Mutating a minibinder against a molybdenum cofactor carrier

The target is a molybdenum cofactor carrier from a Marinilabiliales bacterium, or possibly one domain of it: MISRLRRLSGEIVFDLHNIKIISGGQSGVDRAALDFAIKYKLDCGGFCPKGRLAEDGIISGIYPLIETNSSLYKERTRLNVEISDALLIIYENNIGSGTQLAIEVAKTLNKDYHVIQVPSDEIHIDRILKWLLFLKPANINIAGPRESNDKGIYLHTIEFLEQLYGKK

The starting design is a 67-residue minibinder: DDDENLDPEERREYTQAALRVAAEILRRARPGDSESEDVVEGALIMLGNGSNPRRVLRKLLEYKRSQ

The site centers on a target helix carrying R127, K130, W131, F134 and L135, next to a strand with Y113 and H114 and a loop with N110 and D112. The binder meets it mainly with its second and third helices. Every structure and effect on binding here comes from a prediction model, so these are plausible guesses rather than measurements. Each mutant is compared with the parent, meaning the best design so far.

What happens with M to Y at position 46 and K to Q at position 59? The binder's M46 lies against the target's D112, W131, F134 and L135, while K59 touches F134 and L135 and hydrogen bonds to the L135 backbone. The mutant ranks far worse, with no reliable placement on the target. A rigid ring may fit poorly where methionine bends, and glutamine may not reach as far as lysine, but the two effects can't be separated here.

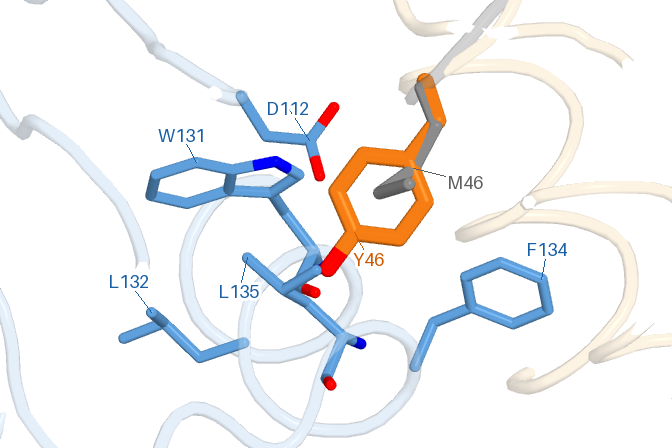
M to Y at position 46 on the parent's pose near D112, W131, F134 and L135, with the old side chain gray, the new one orange and the target blue. The close-ups each come from a single predicted structure, whose polar contacts are dashed; the text goes by what most predictions agree on, which may be fewer bonds.

How about I to F at position 45 with N to V at position 49? I45 rests on the target's R127 and W131, and N49 hydrogen bonds to H114 and the backbone of Y113. Computed binding drops sharply, and the model finds no convincing complex. Valine cannot make those side-chain hydrogen bonds and phenylalanine needs more room, so either could be responsible.

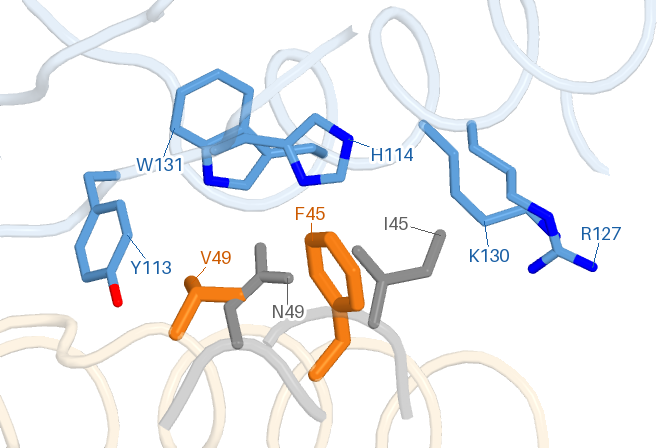
I to F at position 45 and N to V at position 49, with the target's Y113, H114, R127 and W131.

What does N to S at position 52 do? This binder loop residue only grazes the target's D112. The mutant ranks worse, and serine keeps no consistent contact. So faint a contact hardly explains the result, though asparagine may help shape the turn into the third helix.

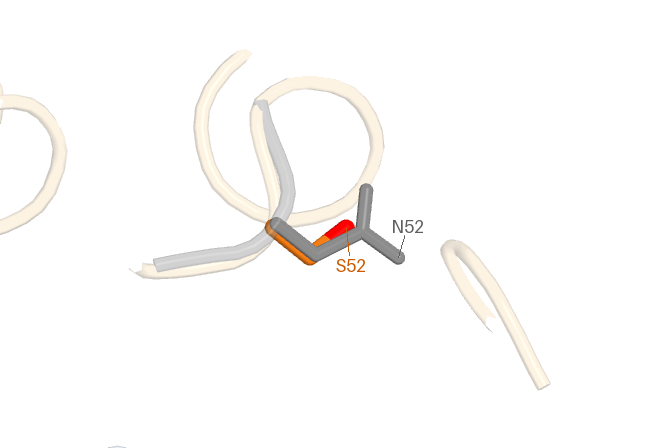
N to S at position 52, with no target residue near enough to draw.

Next, what about G to M at position 42? G42, in the binder's second helix, lightly brushes the target's K130 and F134. The mutation is computed to be very unfavorable, leaving the docking uncertain. Having no side chain probably lets this part of the helix lie close to the target.

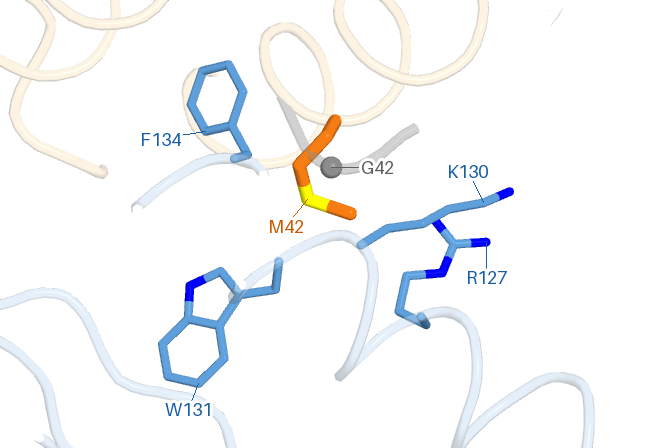
G to M at position 42, beside the target's R127, K130, W131 and F134.

How does A to R at position 43 fare? The methyl group of A43 sits against the target's F134. This mutant is predicted to bind much more weakly and has no dependable pose. A long, charged side chain likely overfills a small nonpolar space.

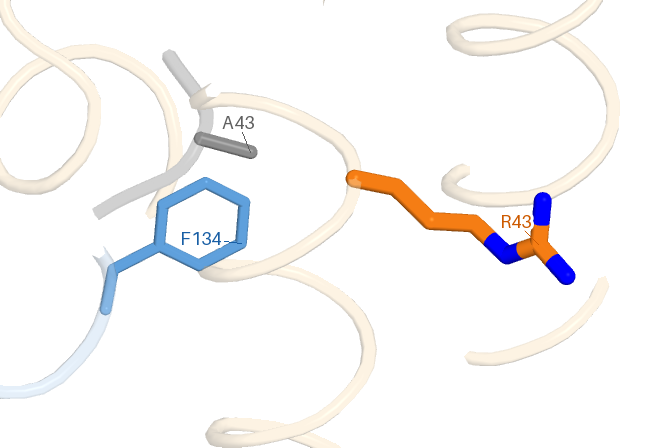
A to R at position 43 on the parent's pose, next to the target's F134.

And A to N at position 43? It replaces the same methyl against F134 with a short, neutral amide. It too ranks far worse, without a clear binding mode. Charge therefore seems not to be the whole story, since both replacements are bigger and more polar than alanine.

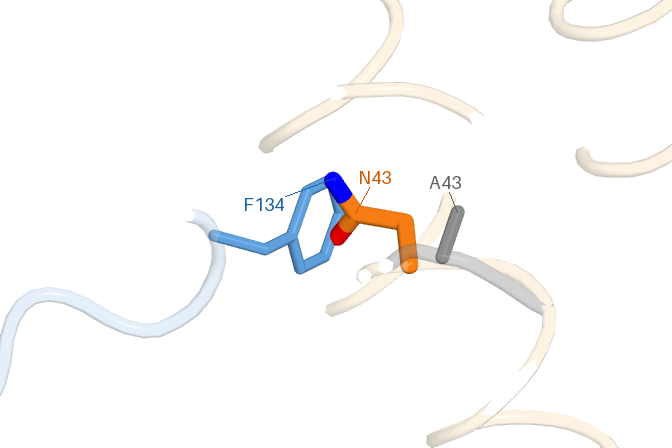
A to N at position 43 on the parent's pose, next to the target's F134.

What comes of A to L at position 43, M to I at position 46 and V to F at position 56? All three original residues touch the target's F134, and M46 also reaches D112, W131 and L135. Computed binding goes far down, and the binder finds no settled position. The new residues are all hydrophobic, which suggests that shape matters around F134, although no single mutation can be blamed.

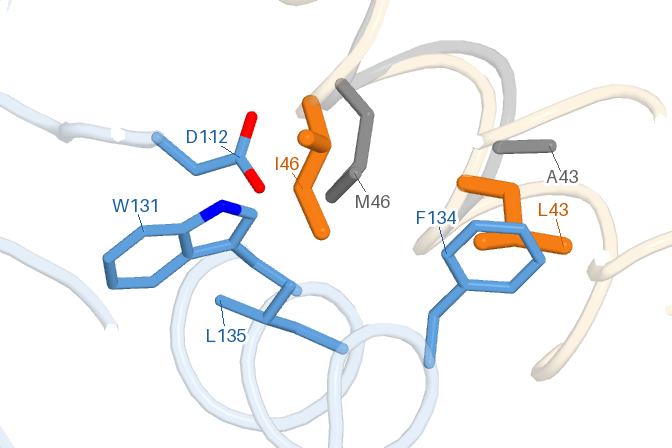
A to L at position 43 and M to I at position 46 on the parent's pose, with the target's D112, W131, F134 and L135.

What about E to L at position 35? E35 sits early in the binder's second helix and has no lasting contact with the target. The mutant is predicted to bind much more tightly and becomes the parent. L35 nestles against the target's R6, L8 and L133, and the binder's D38 gains a salt bridge to R6. Leucine appears to extend the interface onto a patch formed by two leucines and the hydrocarbon stem of an arginine, a poor home for a carboxylate.

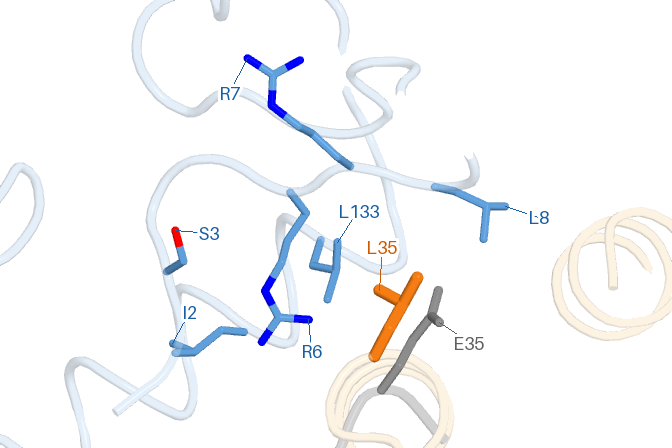
E to L at position 35, with the target's R6, L8 and L133.

What is the effect of D to N at position 3? In the parent, D3 lies in the binder's N-terminal loop and just skims the target's L109 and N110. The mutation is computed to be strongly unfavorable, and the model can no longer place the binder with confidence. Those light contacts don't account for this. Asparagine is nearly the same shape, so the negative charge may matter.

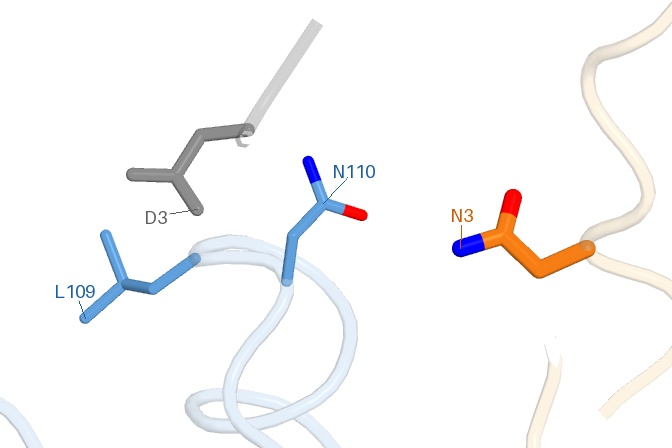
D to N at position 3 on the parent's pose, near the target's L109 and N110.

How do L to A at position 35 and G to D at position 42 behave together? L35 covers the target's R6, L8 and L133, and G42 makes glancing contact with K130, W131 and F134. The mutant ranks far worse. It docks differently, with neither new residue holding a steady contact. Alanine presumably gives up the leucine's packing, while aspartate, like methionine earlier, may crowd position 42.

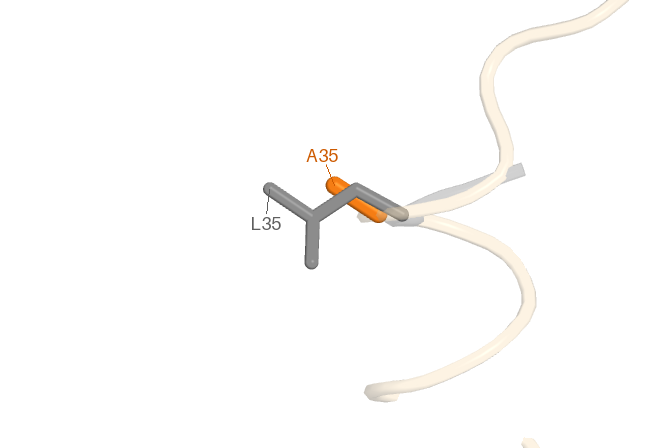
L to A at position 35, with the parent laid onto the mutant's pose and no target residue in drawing range.

What follows from D to K at position 3, I to A at position 45 and V to I at position 56? D3 is at the fringe of the target's L109 and N110, I45 leans on R127 and W131, and V56 meets F134. Predicted binding is much weaker, with no trustworthy pose. A reversed charge, lost packing on W131 and an extra carbon beside F134 are all possible causes.

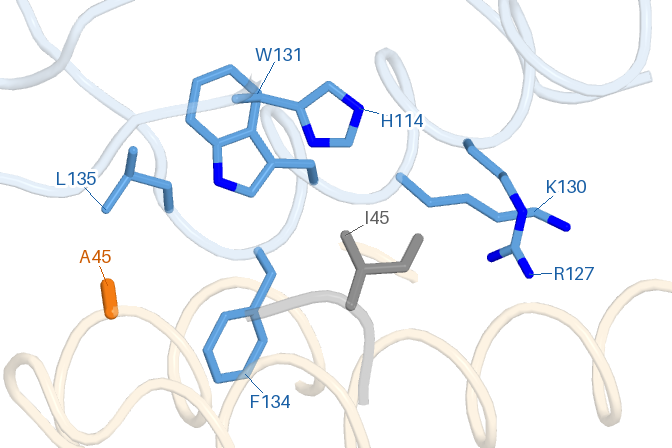
I to A at position 45 on the parent's pose, with the target's R127, K130 and W131.

What about S to T at both positions 34 and 36? These flank the binder's L35, with S34 faintly touching the target's R6 and S36 making no regular contact. Computed binding goes up, and both threonines carry forward into the new parent. T34 still only brushes R6 and T36 stays out of the interface, so the contacts don't explain the gain or say which mutation provides it.

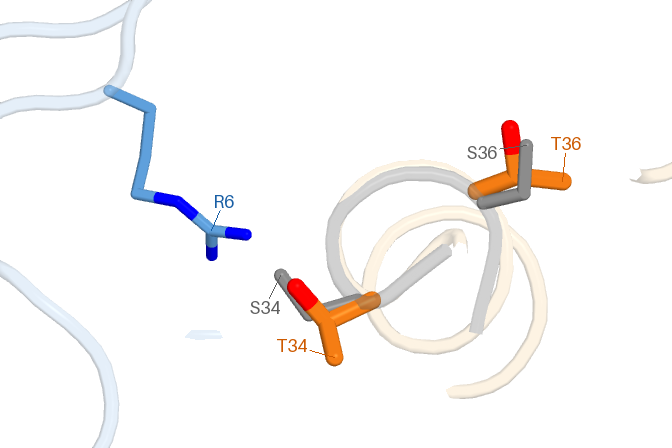
S to T at positions 34 and 36, with the target's R6.

How does D to T at position 3 turn out? In this parent, D3 makes a backbone hydrogen bond with the target's N110. The mutant ranks far worse, and its docking is unresolved. A backbone bond doesn't itself require aspartate, so the cause is unclear, but all three replacements tried here remove the negative charge.

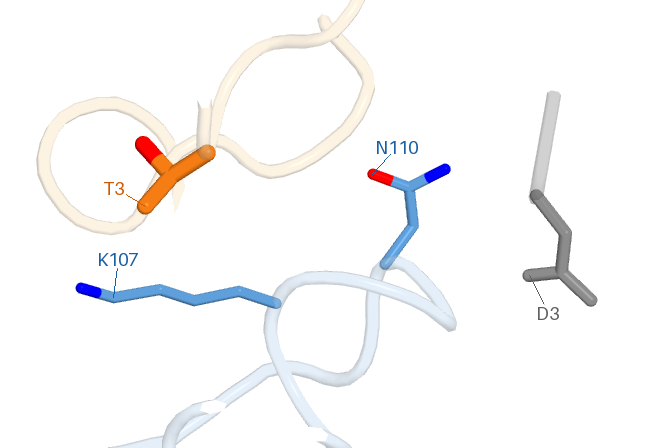
D to T at position 3 on the parent's pose, near the target's K107 and N110.

What does M to Y at position 46 do by itself? M46 still sits among the target's D112, W131, F134 and L135. The change is computed to be highly unfavorable and yields no credible complex. With K59 intact, tyrosine alone is enough for a large loss in this parent. The spot likely needs a flexible, unbranched side chain, which also fits the earlier mutant containing I46.

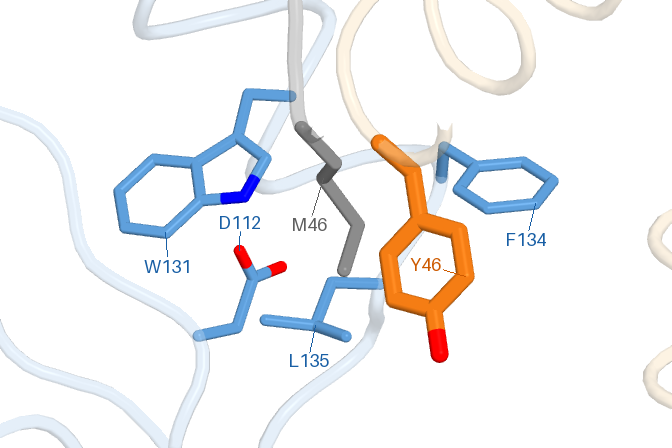
M to Y at position 46, among the target's D112, W131, F134 and L135.

What happens with D to N at position 1, V to I at position 39 and Y to W at position 63? V39 contacts the target's L133 and F134, while D1 and Y63 have no stable target contact. The mutant ranks better and takes over as parent with all three mutations. I39 keeps the same partners, W63 just reaches the target's L8, and N1 stays clear. Slightly fuller hydrophobic packing is a plausible reason, though none of the three is tested alone.

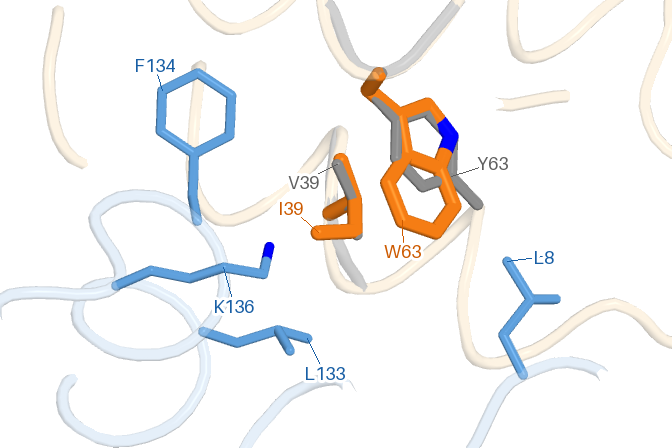
V to I at position 39 and Y to W at position 63, with the target's L8, L133 and F134.

And what of A to K at position 43, I to A at position 45 and N to I at position 49? A43 faces the target's F134, I45 lies on R127 and W131, and N49 hydrogen bonds to Y113 and H114. Computed binding falls steeply, and no firm pose emerges. Crowding at 43, reduced packing at 45 and lost hydrogen bonds at 49 could each contribute.

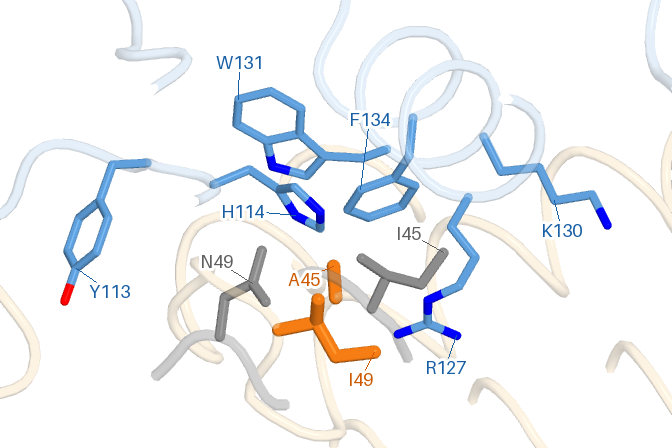
I to A at position 45 and N to I at position 49 on the parent's pose, with the target's Y113, H114, R127 and W131.

The best design overall carries N1, T34, L35, T36, I39 and W63. It ranks far better than the start, and its interface is predicted with confidence: NDDENLDPEERREYTQAALRVAAEILRRARPGDTLTEDIVEGALIMLGNGSNPRRVLRKLLEWKRSQ

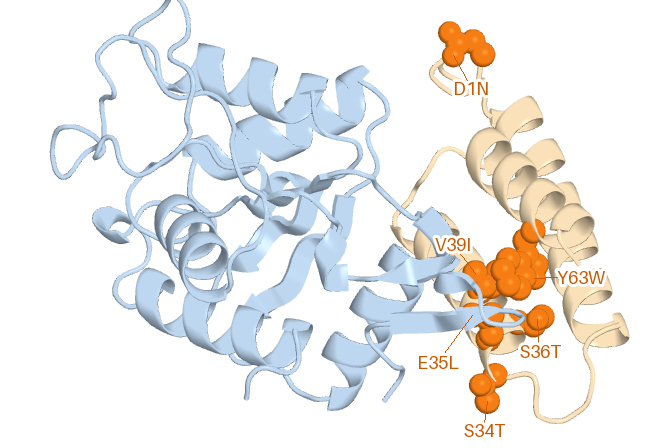
The final complex, with the target pale blue, the binder pale orange and the side chains that differ from the start as orange spheres.

The predictions favor a binder that fits closely around the target's F134, using I39, A43, M46, V56, K59 and L60, and extends onto the target's R6, L8 and L133 with a hydrophobic residue such as leucine at 35. They favor glycine at 42, alanine at 43, flexible methionine at 46 and a medium-sized aliphatic at 45 against W131, although 45, like 49, 56 and 59, is only ever changed alongside other positions.

Around that core, the modelled interface pairs the binder's D38 with the target's R6 and K130, E41 with K130, S51 and R55 with D112, and N49 with Y113 and H114, while D3 and N5 reach N110. The predictions argue against added bulk at 42 or 43, tyrosine at 46, serine at 52 and replacing the aspartate at 3. The room they show for improvement lies at the edge of the site, around the target's L8 and L133.